Engineer: The target is an SKP1-like protein from Mesangiospermae: MSSLKKISLRSSDGEVFEVEEAVALESQTIKFLIEDDCAGSDIPISNVTSNILAKVLEYLKRHVEADDKAADDKAAADNDLKVFDAEFVKVDQKTLFDLILAANYLNIKGLLDLTCQTVADMIKGKTPEEIRKTFNIKNDFTPEEEEEVRRENAWAFE

The starting nanobody, numbered sequentially along its chain, is: DVQLVESGGGLVQPGGSLRLSCAASGRTISGDVVGWFRQAPGKAREFVVAIYRETPIGDAVSLEGRFTISRDNAKNTVYLQINSLRPEDTAVYYCASLSILRLIEYGDPEDADYWGQGTLVTVSS

Folding the sequences together gives this model.
């Protein structure tokens, strides 16, 4: 029943991804859209580009698969998942922040927890000045660029 | 209404210890970055240490390991254990809370959403 149904998701830049319903339901945001029966066609995922959506779906698919394996061998599934998550967050800072914004928007608790913990680990033991430098928020942008980034990302923090 | 209430301050001799508490009401802070700041007389407020879940954040190393942050989520409370107290630790200690997402957005732990009123620690012979 559940594993045969496909859901079509459309990224903000127009790319369509087909995924199993079980994978899509790991996003509480997408779950509500499916339950509203307004997903007769593509479900538009505003604010998440195709590159980031692909990575989000990679995360979700792997975690759904791990849940299936846990029924047979929980210790092996947990260990495999730890390895996957550790590699998954080895990305540049921009991609990491984009994943955080997407996880928050799509309400994917596990991904949000993983990516936010990765940020916390990056700044562990740093002074406030070092934290500011790590994020490059004030040193890499002109005032206009900083405001544009903040405005473009405001949707994720509301 | 969200409130952070610090307690545990007082007069203590050099070499002594204190445990400060920051109790929150009106909001669950278990998912927040919760930090401690202090302001000595005549000086600017300075960051001491923060915690996100089980990860200490901040410059605890520059404080020579004398400051340990911890939390009790069942009591919605964060603690600051201060050991080997020195006269230069005399200050009003403030608790502050912000989401990790806001920290990422602004990059400055001093831009906290919620602040307590502070608790005075005086280290004197």
């Amino acid at each position: 029943m559940s594993s045969l149904k496909k859901i079509s998701l459309r990224s903000s830049d127009g790319e369509v991804f087909e995924v199993e319903e079980a994978v899509a339901l790991e996003s509480q945001t997408i779950k509500f859209l499916i339950e509203d029966d307004c997903a007769g066609s593509d479900i538009p995922i505003s604010n998440v580009t195709s590159n980031i959506l692909a990575k989000v779906l990679e995360y979700l698919k792997r975690h759904v698969e791990a849940d299936d394996k846990a029924a047979d061998d929980k210790a092996a599934a947990d260990n495999d998942l730890k390895v996957f998550d550790a590699e998954f967050v080895k990305v540049d800072q921009k991609t990491l922040f984009d994943l955080i914004l997407a996880a928050n928007y799509l309400n994917i608790k596990g991904l949000l927890d993983l990516t936010c913990q990765t940020v916390a680990d990056m700044i562990k033991g740093k002074t406030p000045e070092e934290i500011r430098k790590t994020f490059n928020i004030k040193n890499d942008f002109t005032p206009e660029e900083e405001e544009e980034v903040r405005r473009e990302n405001a949707w994720a923090f509301e | 209404d969200v409130q952070l209430v610090e307690s545990g301050g007082g007069l203590v001799q050099p070499g002594g210890s204190l445990r400060l508490s920051c109790a929150a009401s009106g909001r669950t802070i278990s998912g927040d970055v919760v930090g401690w700041f202090r302001q000595a007389p005549g000086k600017a407020r300075e960051f001491v240490v923060a915690i996100y879940r089980e990860t200490p954040i901040g410059d605890a190393v520059s404080l020579e390991g004398r400051f340990t942050i911890s939390r009790d989520n069942a009591k919605n409370t964060v603690y600051l254990q201060i050991n080997s107290l020195r006269p230069e630790d005399t200050a009003v200690y403030y608790c502050a809370s912000l989401s990790i997402l806001r920290l990422i957005e602004y990059g400055d732990p001093e831009d906290a959403d919620y602040w307590g009123q502070g608790t005075l620690v005086t280290v004197s012979s």

Analyst: All the structures and effects discussed here come from models and have not been checked by experiment.

Engineer: What does the binder's D to Y at position 108, in CDR3, do?

Analyst: The predicted effect is negative. D108 forms a salt bridge with target R132, whereas tyrosine packs against target P128. That contact apparently cannot replace the charge pair, so D108 stays.

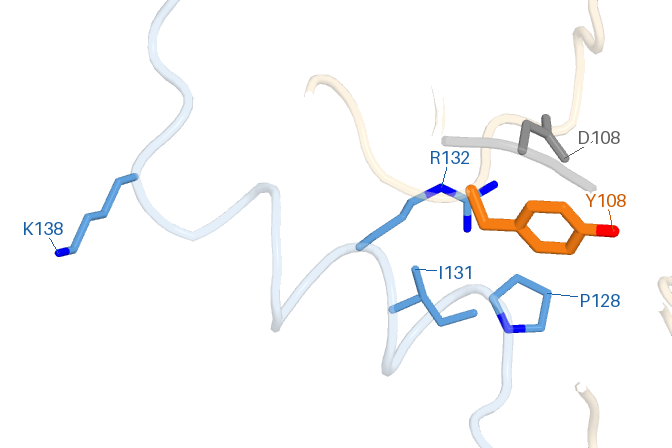
D to Y at position 108 near target P128 and R132, with the old side chain gray, the new one orange and target residues blue. Here and below, any dashes link polar atoms that lie close in one sampled model; the text follows the consensus of the predictions, so the two can differ.

Engineer: What about G to S at position 31, in CDR1, with D to F at position 111, in CDR3?

Analyst: Their predicted effect is positive, and this candidate becomes the reference. Neither position holds a steady target contact before or after, so the contacts leave the gain unexplained.

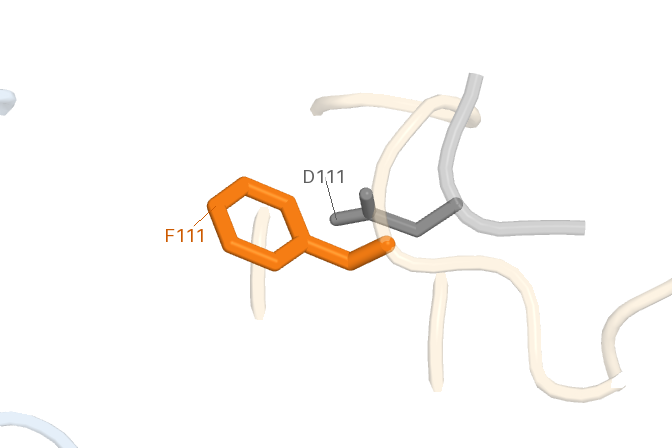
D to F at position 111, with no target residue close enough to draw.

Engineer: And E to L at position 105 with Y to F at position 106, both in CDR3?

Analyst: The pair has a positive predicted effect and is carried forward. The old residues only graze the target. Now L105 rests on target V149, N153 and F157, and F106 on target F141, E146, V149 and R150. Shedding a charge and a hydroxyl probably suits this partly nonpolar surface, though neither mutation can be credited alone.

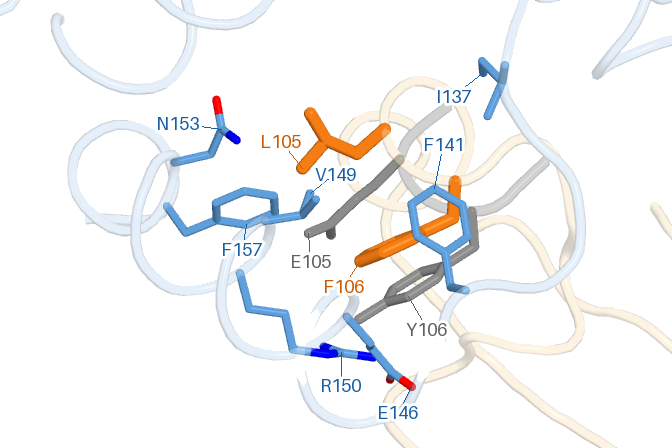
E to L at position 105 and Y to F at position 106, beside target F141, V149 and F157.

Engineer: How does CDR3 take R to I at position 102 with I to H at position 104?

Analyst: The predicted effect is strongly negative. In the reference, R102 lies against target R150 and F157, and I104 against target F97, I100 and V119. The candidate cannot be placed reliably. A polar histidine may suit that hydrophobic patch poorly, but the mutations are not separated.

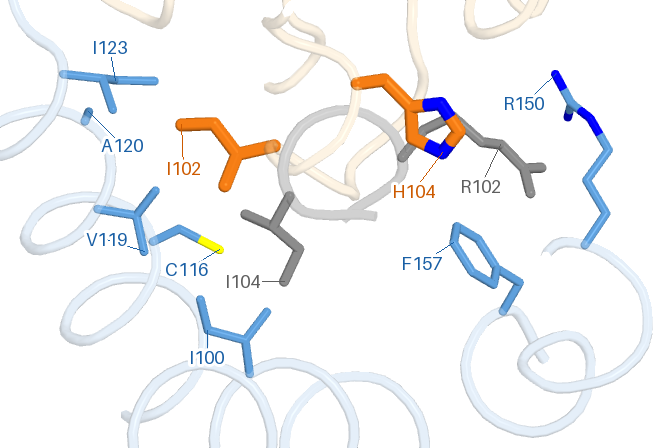
R to I at position 102 and I to H at position 104, laid onto the earlier pose near target I100, V119 and R150.

Engineer: Suppose we combine F to M at position 106 and F to L at position 111?

Analyst: That has a large negative predicted effect. By now binder F111 packs against target F141 and E146 and makes a backbone hydrogen bond with target R150; leucine merely brushes E146. M106 keeps the phenylalanine's contacts except R150. The two rings seem to cover this surface better than aliphatic chains, and both stay.

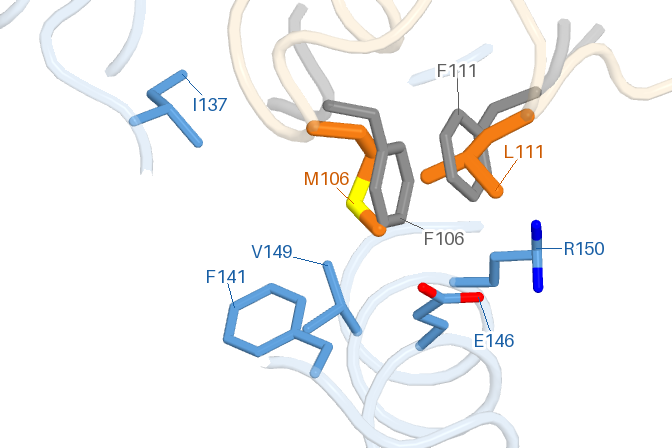
F to M at position 106 and F to L at position 111, near target F141, E146 and R150.

Engineer: What happens with I to M at position 100, in CDR3?

Analyst: Here the predicted effect is positive, giving a new reference. Isoleucine packs only on target C116, while methionine also reaches target V119 and A120. Its longer, flexible chain likely fits further along this helix. Binder I104 also picks up target F135.

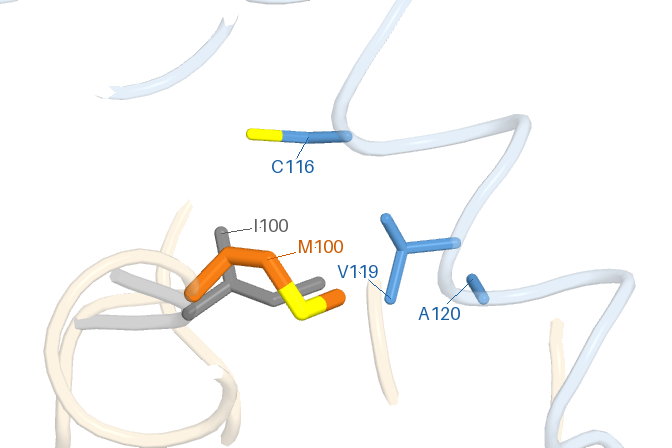
I to M at position 100, beside target C116, V119 and A120.

Engineer: In CDR2, what about T to N at position 55 with G to T at position 58?

Analyst: The predicted effect is neutral, so the reference stands. N55 loses threonine's hydrogen bond to target Q117 and its packing on target A120 and K124. T58, like glycine, hydrogen-bonds to the backbone of target K126. Binder I57 gains contacts with target A120 and G125, which may compensate.

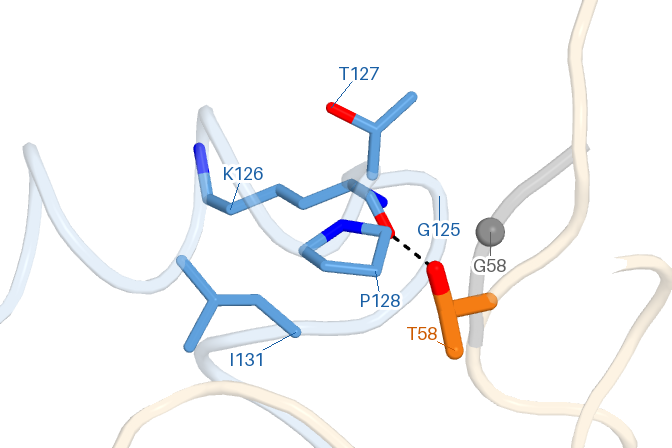
G to T at position 58, near target G125, K126 and T127.

Engineer: And Y to N at position 52, in CDR2, with L to R at position 105?

Analyst: Together they have a strongly negative predicted effect. Y52 packs on target C116, Q117 and A120; asparagine keeps A120 and hydrogen-bonds to the C116 backbone. R105 exchanges leucine's packing for a salt bridge with target D140. The new polar bonds probably do not repay the lost packing.

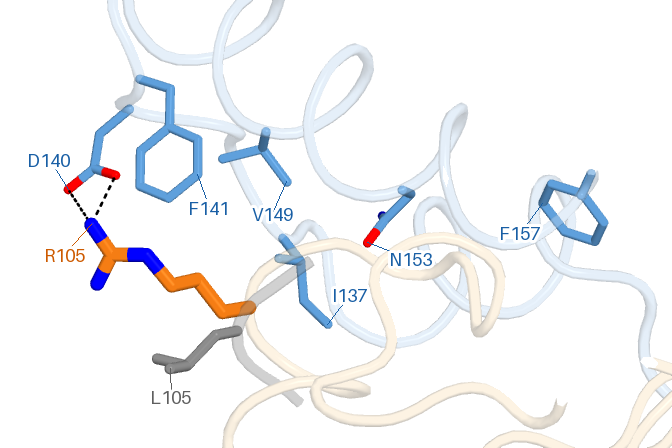
L to R at position 105, near target D140, V149 and F157.

Engineer: What comes of L to F at position 103 with G to E at position 107, in CDR3?

Analyst: The predicted effect is negative, and large. Both original residues touch the target only lightly. F103 packs on target I123 and E107 on target F135, but binder D108 loses its salt bridge, and binder L105 and F106 each lose a contact. The added bulk may disturb the loop.

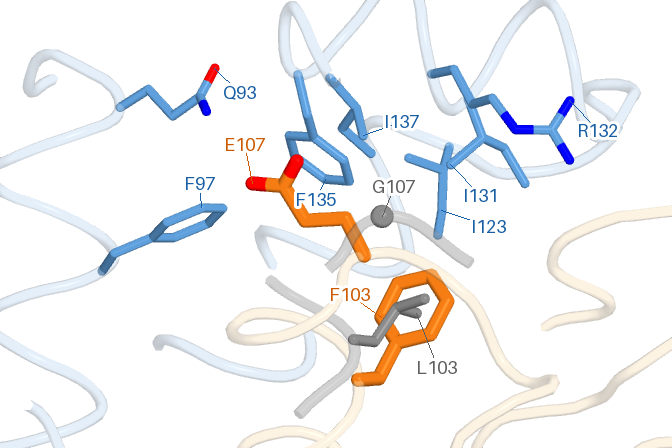
L to F at position 103 and G to E at position 107, near target I123, R132 and F135.

Engineer: How about Y to F at position 52 alone?

Analyst: Its predicted effect is negligible, and Y52 stays. Either ring packs on target C116, Q117 and A120, suggesting that the hydroxyl contributes little.

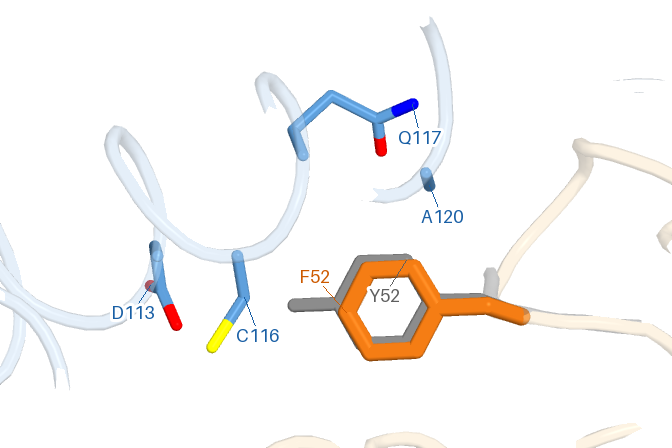
Y to F at position 52, beside target C116, Q117 and A120.

Engineer: And F to E at position 106?

Analyst: This mutation has a negative predicted effect. Glutamate holds none of the ring's contacts, the pose shifts, and CDR2 loses backbone hydrogen bonds with target G125 and K126. A carboxylate is plausibly unwelcome beside target F141, V149 and the acidic E146, even with R150 nearby.

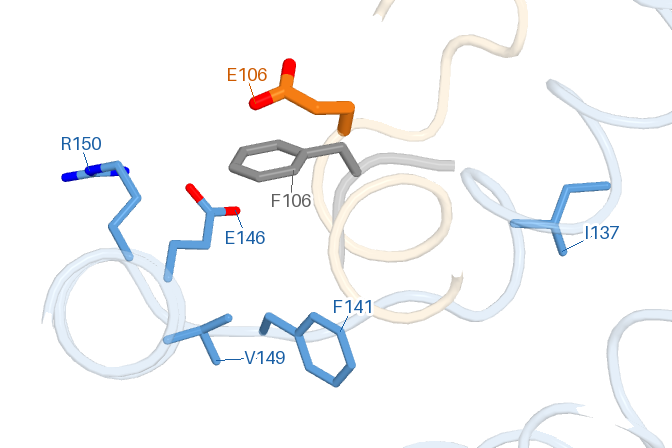
F to E at position 106, near target F141, E146, V149 and R150.

Engineer: What about Y to S at position 52 with L to W at position 105?

Analyst: For this candidate the predicted effect is strongly negative, and no dependable binding arrangement emerges. Serine removes the ring lying on target C116 and A120, while tryptophan may crowd leucine's site at target V149 and F157. Either could be responsible.

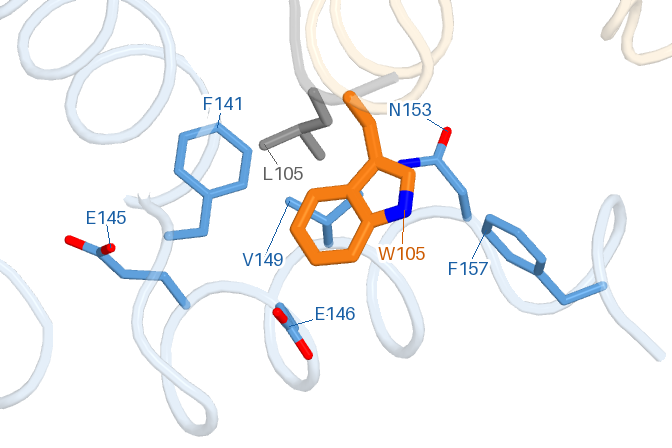
L to W at position 105, near target V149, N153 and F157.

Engineer: And R to Y at position 53, in CDR2, with R to K at position 102?

Analyst: The predicted effect is neutral, and neither is kept. R53 sits near the like-charged target K109, whereas tyrosine hydrogen-bonds to target K109 and D113. K102 leaves a positive charge beside target R150. The contacts do not explain why the new bonds bring no gain.

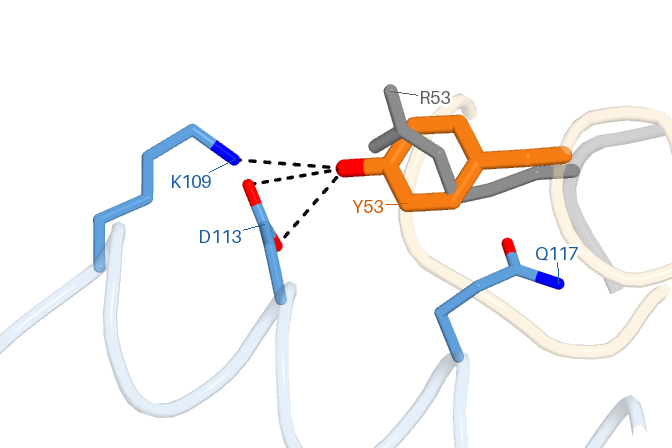
R to Y at position 53, near target K109 and D113.

Engineer: What does R to Q at position 102 do?

Analyst: It has essentially no predicted effect, so R102 stays. Glutamine removes the like charge near target R150 and packs on target F157, while binder D113 gains a salt bridge with R150. Any repulsion from arginine appears to cost little.

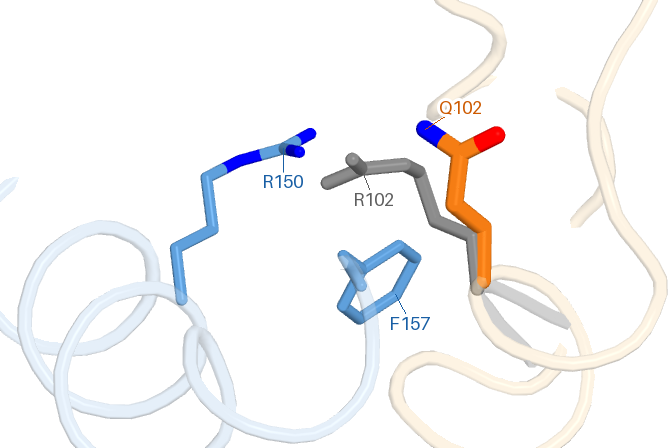
R to Q at position 102, beside target R150 and F157.

Engineer: And I to Y at position 104 with L to I at position 105?

Analyst: Their predicted effect is negative. Y104 retains isoleucine's contacts and adds a hydrogen bond to the backbone of target Q93. I105 trades target V149 for F97, and binder F106 loses target R150. Altered size and branching may impair the fit, with neither mutation isolated.

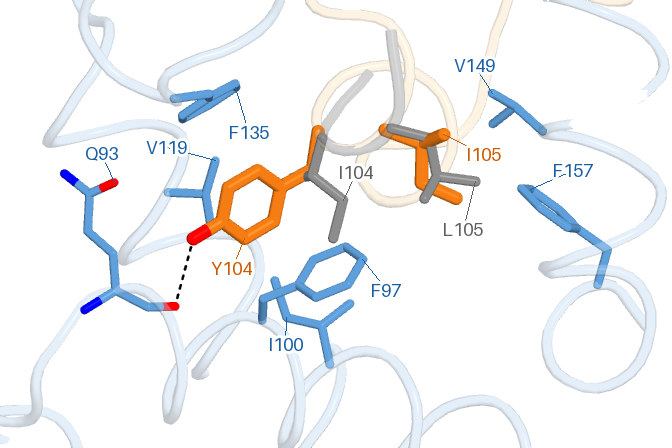
I to Y at position 104 and L to I at position 105, near target Q93, F97 and V149.

Engineer: Which design is best overall?

Analyst: The reference carrying S31, M100, L105, F106 and F111. It is predicted to be far better than the start, with a confidently modelled interface: DVQLVESGGGLVQPGGSLRLSCAASGRTISSDVVGWFRQAPGKAREFVVAIYRETPIGDAVSLEGRFTISRDNAKNTVYLQINSLRPEDTAVYYCASLSMLRLILFGDPEFADYWGQGTLVTVSS

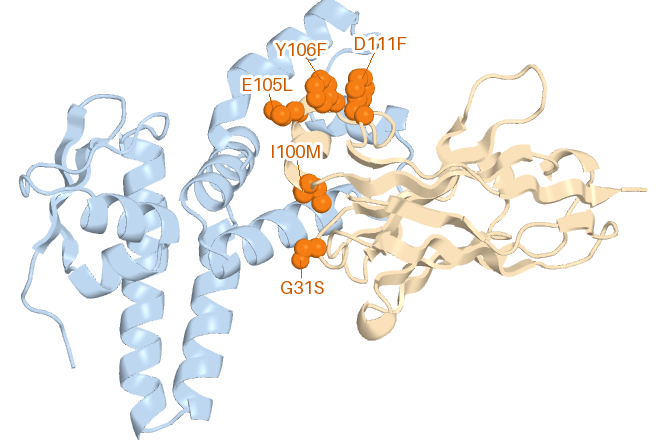
The final complex, with the target pale blue, the binder pale orange and the changed side chains as orange spheres.

Engineer: What does this target want from a binder?

Analyst: The predictions favor well-fitted hydrophobic side chains in CDR3. Binder M100 covers target C116, V119 and A120, while binder L101, I104 and L105 fill the surface spanning target F97, I100, V149 and F157. Binder F106 and F111 supply rings against target F141 and E146, and binder D108 supplies an acid for target R132. CDR2 contributes an aromatic ring at 52 and backbone hydrogen bonds to target G125 and K126. Binder positions 53, 55, 58 and 102 look more tolerant.

The predictions argue against losing the acid at 108 or placing one at 106. On evidence from paired mutations only, they also disfavor small polar residues at 52, polar or bulky ones at 104 and 105, added bulk at 103 and 107, and aliphatic replacements at 106 and 111.